The surface this nanobody covers belongs to a ribosomal protein eL8/eL30/eS12/Gadd45 domain-containing protein. It runs along one helix, across the loop that follows, and onto another helix near the end of the chain, mixing charged side chains with hydrophobic ones.

Target sequence: MNLLGLATRARKTVSGTELVIGEIKKGKLKCIIIASDLAENSHKEVLAALNDRPIPVVDAFSADEISQAVGKRRKVLALTDQGFAKALLAKIKEGV

Starting nanobody: EVQLLESGGGEVQPGGSLRLSCAASGSTLSRYYTSWYRQAPGKQREWVSTINRGGTTVWAESVKGRFTISRDNAKNTLYLQMSSLRAEDTAVYYCARADGRGVWLFGGPHYWGQGTLVTVKP

This is the structural model for those sequences.
């Protein structure tokens, strides 16, 4: 969770379902974080928009955890920095 | 060791149907994102459909309304029900399991099956 807050303060995030979906095509997203309790339709929208782009998707955090880290109500977040993305993925594989 | 074995491929007429199966051993599929991919001769491997750990499904636009991914947790088996088949669906179909439980990466590190050939003939 500290990584998401740090990335937000460093302006290395895109937040909100529609904004994240719109940014997928630009090729700058390094990781997408979807709340584990996100509504099914929103989850499907994000995954469908990926359209074979190799962007990792993480669903290990609740909407409350994501919102607390970024300081506002968010269920979908994306990282634009590879360093933050790699650090997050490493923590998730270790069992966060 | 994780092993994925696809079956159910074959020759079919346009408009026909097939059900592909992927039996897994050495891993519980329901704990991971699991997917079907396909590769036509001379083309890059293409994502077809994915089912997440909770059973939510998504699909590529090219197969919308025609293919349905599903999973039988008791049999540890992933399925792809294919209908309204077209010549463009001809490919080797691969079953894939994501590398990590909370992480999913298109075209990235997955455990892959050997593939099963689907041929749609005129």
């Amino acid at each position: 969770m500290n990584l998401l807050g740090l990335a937000t303060r460093a302006r290395k995030t895109v937040s909100g379902t529609e904004l994240v979906i719109g940014e997928i095509k630009k090729g700058k997203l390094k990781c997408i974080i979807i709340a584990s309790d996100l509504a099914e339709n929103s989850h499907k929208e994000v995954l469908a928009a990926l359209n074979d782009r190799p962007i990792p998707v993480v669903d290990a955090f609740s909407a409350d955890e994501i919102s607390q880290a970024v300081g506002k109500r968010r269920k979908v977040l994306a990282l634009t920095d590879q360093g933050f993305a790699k650090a997050l993925l490493a923590k998730i594989k270790e069992g966060v | 060791e994780v092993q994925l074995l696809e079956s159910g491929g074959g020759e079919v007429q346009p408009g026909g149907s097939l059900r592909l199966s992927c039996a897994a051993s050495g891993s519980t599929l329901s704990r991971y994102y699991t997917s079907w991919y396909r590769q036509a001769p001379g083309k890059q491997r293409e994502w077809v459909s994915t089912i997440n750990r909770g059973g939510t499904t998504v699909w590529a636009e090219s197969v919308k309304g025609r293919f349905t991914i599903s999973r039988d947790n008791a049999k540890n088996t992933l399925y792809l029900q294919m209908s309204s088949l077209r010549a463009e669906d001809t490919a080797v179909y691969y079953c894939a399991r994501a590398d990590g439980r909370g992480v999913w990466l298109f075209g990235g590190p997955h455990y892959w099956g050997q593939g099963t050939l689907v041929t749609v003939k005129p």

The structures and changes in binding described here all come from computation, not measurement. Residues are numbered sequentially along each chain, without an antibody numbering scheme. Each candidate mutates the binder and is compared with the reference, the best design so far.

Could F106I give the binder a tighter hold on the target? Prediction: yes, a tighter hold. The starting design cannot be placed reliably, but this candidate can, with I106 in CDR3 resting against D52 in the target's loop. Isoleucine may fit there better than an aromatic ring. This becomes the reference.

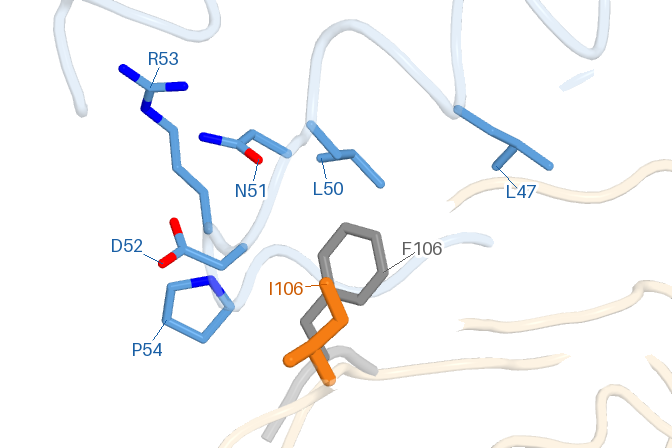
F106I is shown with the old side chain in gray, the new one in orange, and target residues including N51, D52 and P54 in blue. Dashes in these pictures mark polar contacts in a single prediction; the text follows the consensus of the predictions, so the two can differ.

Does R53T reduce the binder's affinity? Prediction: yes, affinity seems to decrease. The binder's R53, in CDR2, forms a salt bridge with target D59, which the short, neutral threonine hardly reaches. The reference keeps arginine.

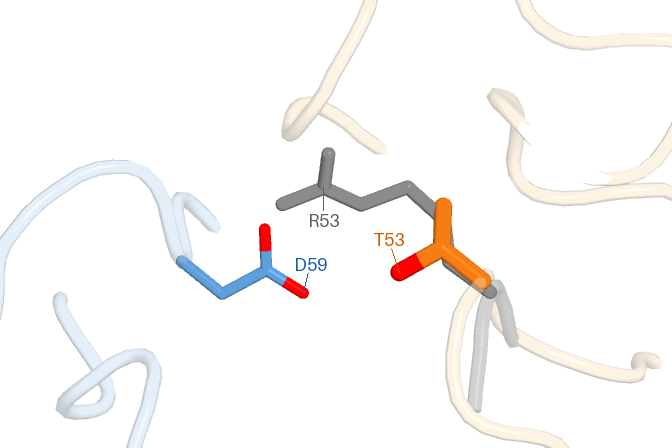
R53T is shown beside target D59.

Does W104P raise binding? Prediction: it doesn't; it lowers it sharply. W104 in CDR3 lies against target L47 and V57 and makes a backbone-to-backbone hydrogen bond with V57. With proline, the binder has no dependable placement, plausibly because both the broad ring and the backbone NH are gone. Tryptophan stays.

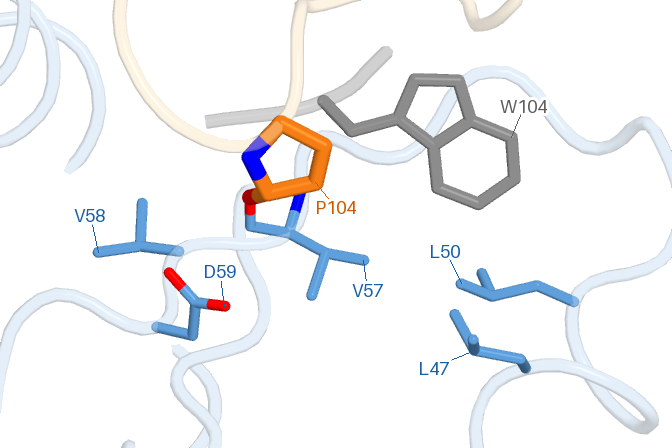
W104P is shown among target L47, L50 and V57 to D59.

Could V103G tighten the hold? Prediction: no, the hold is far looser. V103 in CDR3 meets L89 and I92 on the target's final helix, and with glycine the model finds no convincing complex. Losing that hydrophobic contact, or making the loop floppier, could be responsible. Valine stays.

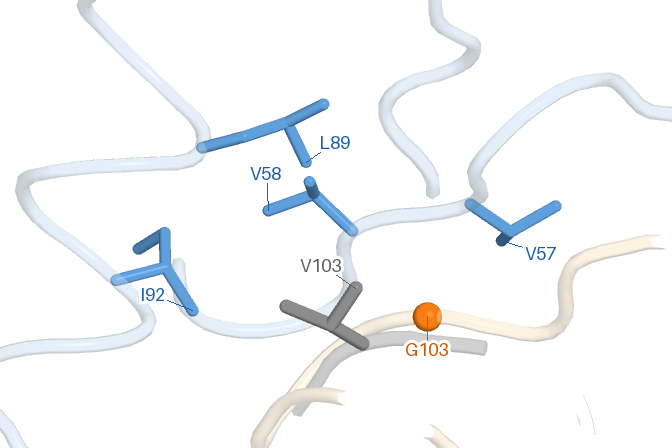
V103G is shown with target V57, V58, L89 and I92.

Does R53M weaken affinity? Prediction: yes, it seems to. Methionine only grazes target D59, so the salt bridge goes. The binder also loses the hydrogen bond from its T57 backbone to target K44, and its V103 leaves target L89. A long side chain without the charge appears insufficient, and arginine remains.

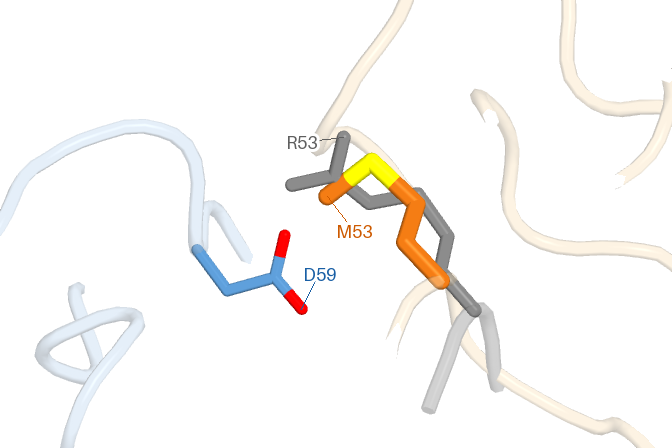
R53M is shown next to target D59.

Do Y33S, R53N and I106F together raise binding? Prediction: they don't; they lower it greatly. In the reference, the binder's Y33 (CDR1) and R53 hold target D59 through a hydrogen bond and a salt bridge, while I106 touches target D52. The candidate cannot be placed with confidence. Restoring the less favorable F106 probably contributes, but the shares of the other mutations are unknown. None is kept.

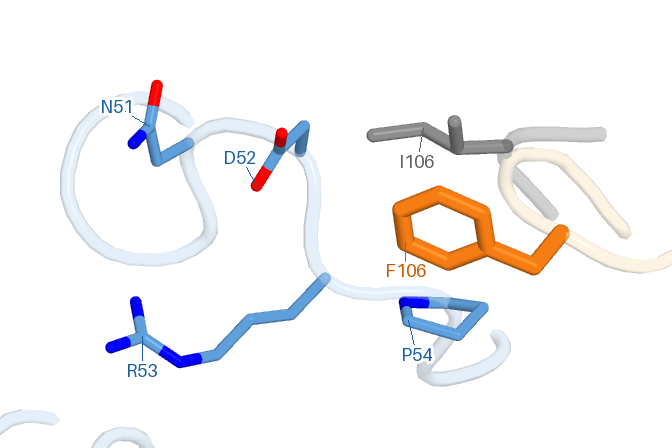
I106F is shown near target N51 to P54, with the candidate laid onto the reference's pose.

Could W59Y with R101P give a firmer grip? Prediction: no, the grip stays similar. W59 in CDR2 leans on target K44, whereas tyrosine finds no lasting contact, and the binder's T57 loses its hydrogen bond to that lysine. In CDR3, R101 only brushes target D59 and V96, and proline brushes D59. The contacts don't explain why the losses cost so little. The reference is unchanged.

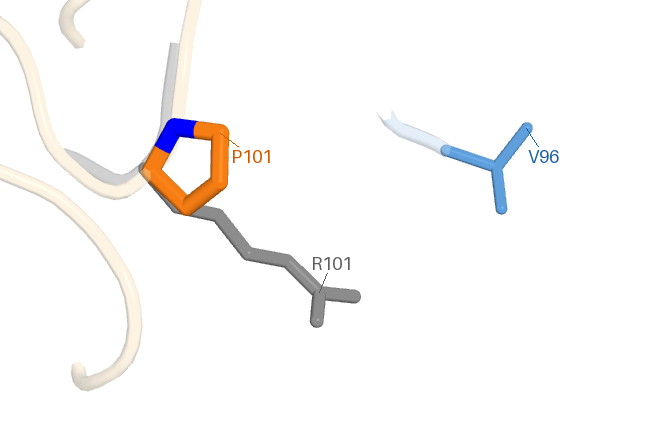
R101P is shown near target V96.

Do V58W and I106H reduce affinity? Prediction: yes, it seems to fall steeply. The binder's V58, in CDR2, sits against target L47, and its I106 against target D52. With rings at both positions, no reliable binding arrangement emerges. Crowding is a possible cause, though neither mutation can be blamed individually. Both are dropped.

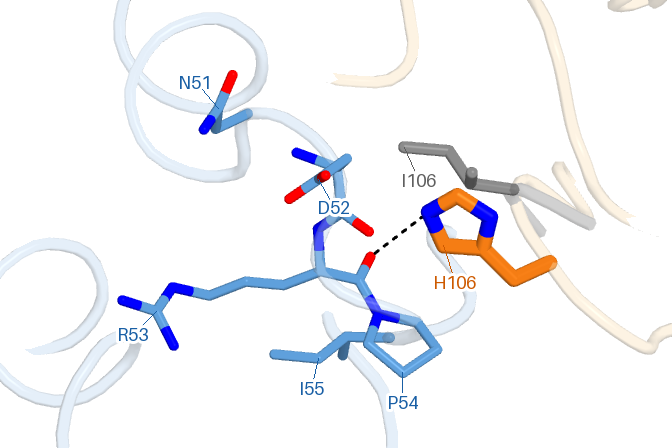
I106H is shown alongside target N51 to I55.

Does W104S improve binding? Prediction: it doesn't; binding is much weaker. Tryptophan's contacts with target L47 and V57 give way to an uncertain placement of the whole binder. Serine, unlike proline, keeps its backbone NH, which suggests that the large side chain itself matters. W104 stays.

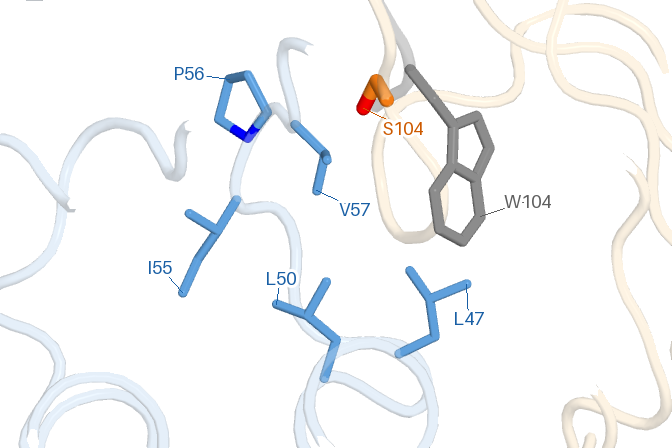
W104S is shown with target L47, L50 and I55 to V57.

Could G100T strengthen the hold? Prediction: yes, the hold is stronger. G100 in CDR3 has no consistent contact with the target, while threonine settles against K93 on its final helix. The new side chain adds contact surface and may also steady the loop. This candidate is the new reference.

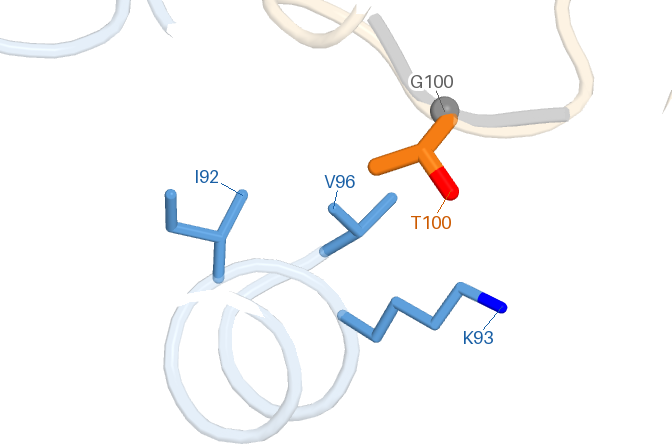
G100T is shown beside target I92, K93 and V96.

Do T56V and L105E lower affinity? Prediction: no, affinity seems to increase. In CDR2, T56 touches target K44, and valine extends that contact to E40 and H43 on the same helix. In CDR3, glutamate keeps leucine's contacts with target P54 and P56 but loses I55. The gain on the helix may outweigh the loss on the loop, though the effects cannot be separated. Both mutations join the reference.

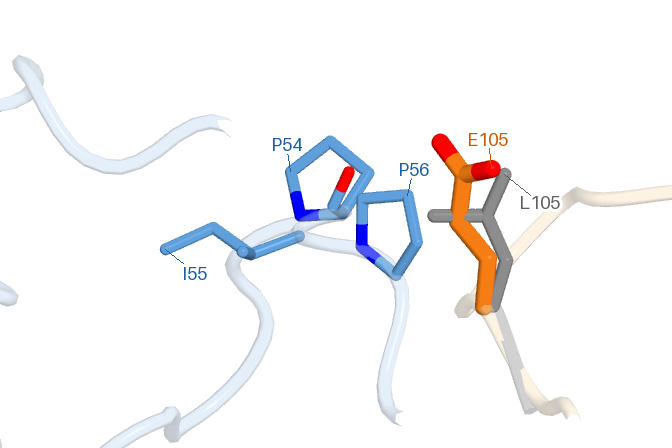
L105E is shown against target P54, I55 and P56.

Does T57P raise binding? Prediction: it doesn't; it lowers it. The backbone of T57 in CDR2 hydrogen-bonds to target K44, which proline only skims. The binder's W59 also leaves that lysine, although its N52 gains contact with target L47. Proline's rigid ring may reshape this stretch unfavorably. Threonine stays.

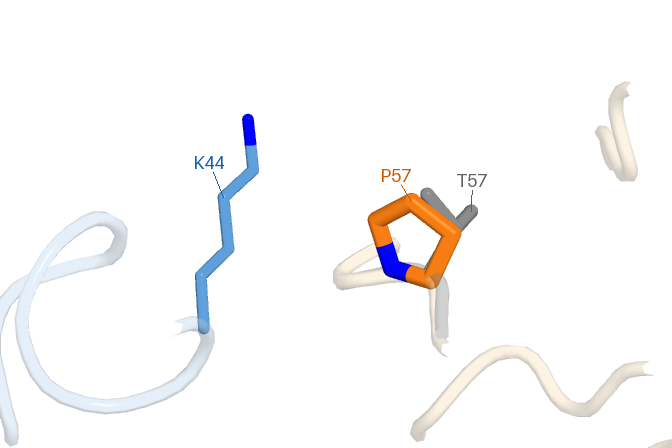
T57P is shown next to target K44.

Could G55Q, E105P and I106V give a tighter hold? Prediction: no, a much looser one. In the reference, G55 in CDR2 just reaches target E40, while E105 and I106 cover target P54, P56 and D52. The candidate has no trustworthy placement. Proline might distort CDR3, or CDR2 might need glycine's flexibility, but the cause is unresolved. The reference stands.

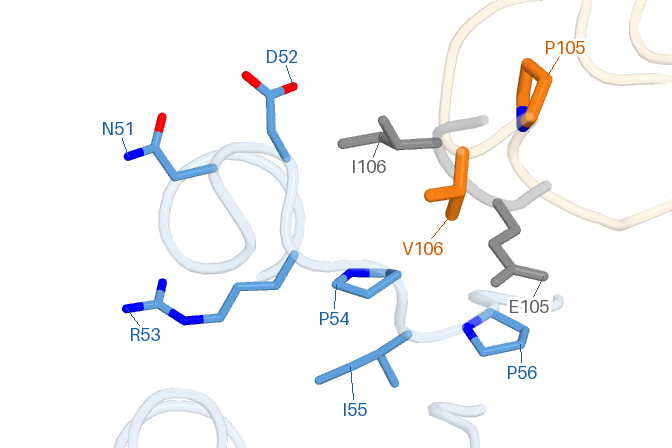
I106V and E105P are shown along target N51 to P56.

Do N52S, V56I and E105I reduce affinity? Prediction: no, it seems to rise. The binder's I56 keeps valine's contacts with target E40, H43 and K44 and adds L47. Its I105 meets target P54 and P56 as glutamate does, and its W104 now reaches target L50. In CDR2, S52 gives up asparagine's hydrogen bond to target H43, only lightly touching H43 and L47. Broader hydrophobic contact may more than repay that loss. The mutations enter the reference as a group.

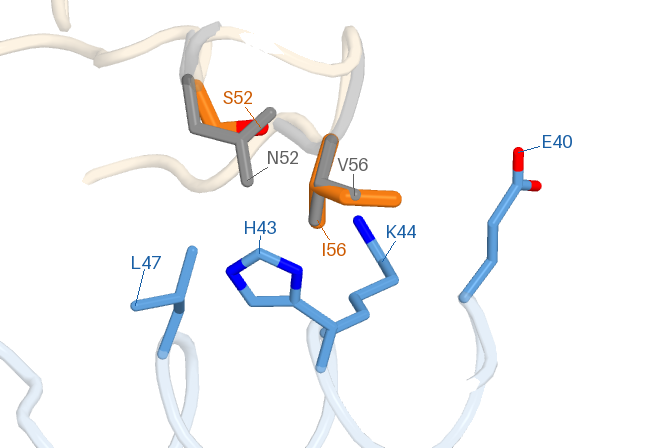
V56I and N52S are shown with target E40, H43, K44 and L47.

Does G102Y increase binding? Prediction: it doesn't; binding is flat. Tyrosine preserves this CDR3 position's backbone hydrogen bond with target D59 and adds contact with D59 and A60. However, the binder's R53 loses its hydrogen bond to the backbone of target D59, and its D99 loses a salt bridge with target K93. Gains and losses may cancel, and the reference keeps glycine.

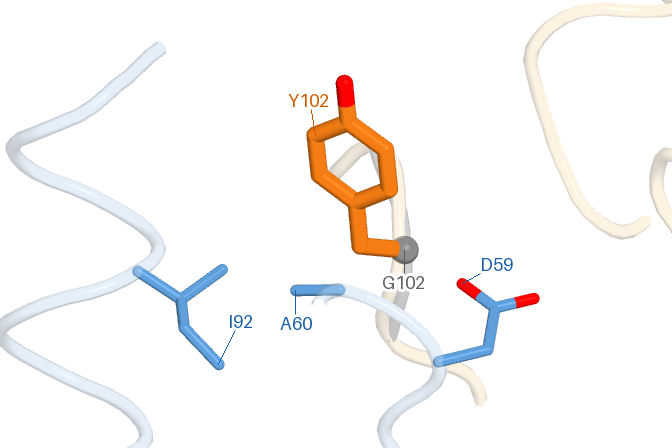
G102Y is shown near target D59, A60 and I92.

Could T100I, V103F and W104I tighten the grip? Prediction: no, it loosens greatly. The binder's I100 adds target I92 and V96 to the contact with K93, but its D99 loses the salt bridge to that lysine. F103 keeps target L89 and trades I92 for P56. I104 retains the backbone bond with target V57 but loses tryptophan's packing against L47, L50 and V57. That loss fits the other results at position 104, though it is not isolated here. None of the mutations is kept.

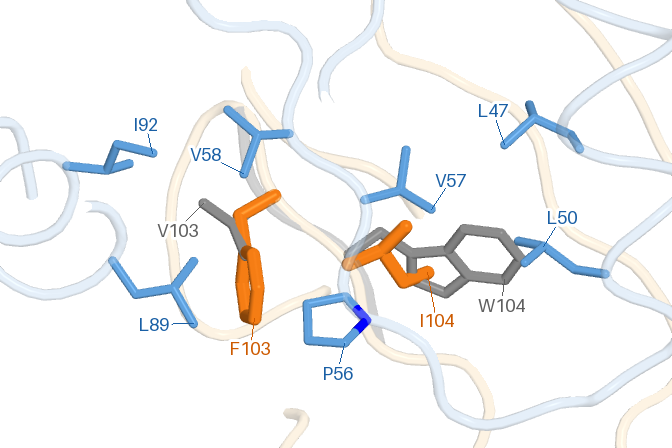
V103F and W104I are shown among target L47, L50, P56, V57, L89 and I92.

The best design overall differs from the start by N52S, T56I, G100T, L105I and F106I. It is predicted to bind far better, with a confidently modelled interface.

Final nanobody: EVQLLESGGGEVQPGGSLRLSCAASGSTLSRYYTSWYRQAPGKQREWVSTISRGGITVWAESVKGRFTISRDNAKNTLYLQMSSLRAEDTAVYYCARADTRGVWIIGGPHYWGQGTLVTVKP

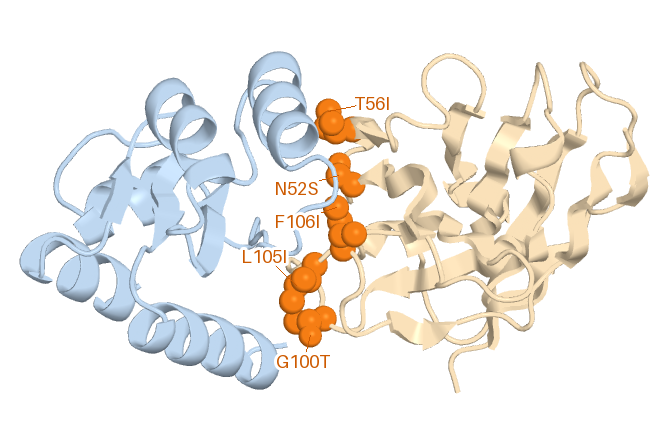
The final complex is shown with the target in pale blue, the binder in pale orange, and side chains that differ from the start as orange spheres.

Against this target, the predictions favor a hydrophobic run in CDR3. Its center is W104, whose large ring covers target L47, L50 and V57 while its backbone pairs with V57. Around it, aliphatic side chains do well: V103 against target L89 and I92, I105 against target P54 and P56, and I106 against target D52. Position 105 looks less demanding, since glutamate also appears in an improved candidate. On the target helix from E40 to A48, the favored CDR2 presents I56, V58 and W59, with the T57 backbone bonded to target K44.

The predictions also favor polar partners for the target's charges. Target D59 takes a salt bridge from the binder's R53 and hydrogen bonds from its Y33 and G102 backbone, while target K93 pairs with the binder's D99 and rests against its T100. They argue against a neutral residue at binder position 53, proline at 57, glycine at 103, phenylalanine at 106 and anything smaller than tryptophan among the residues tried at 104. Tryptophan at 58, proline at 105 and histidine at 106 also deserve caution, although they appear only alongside other mutations.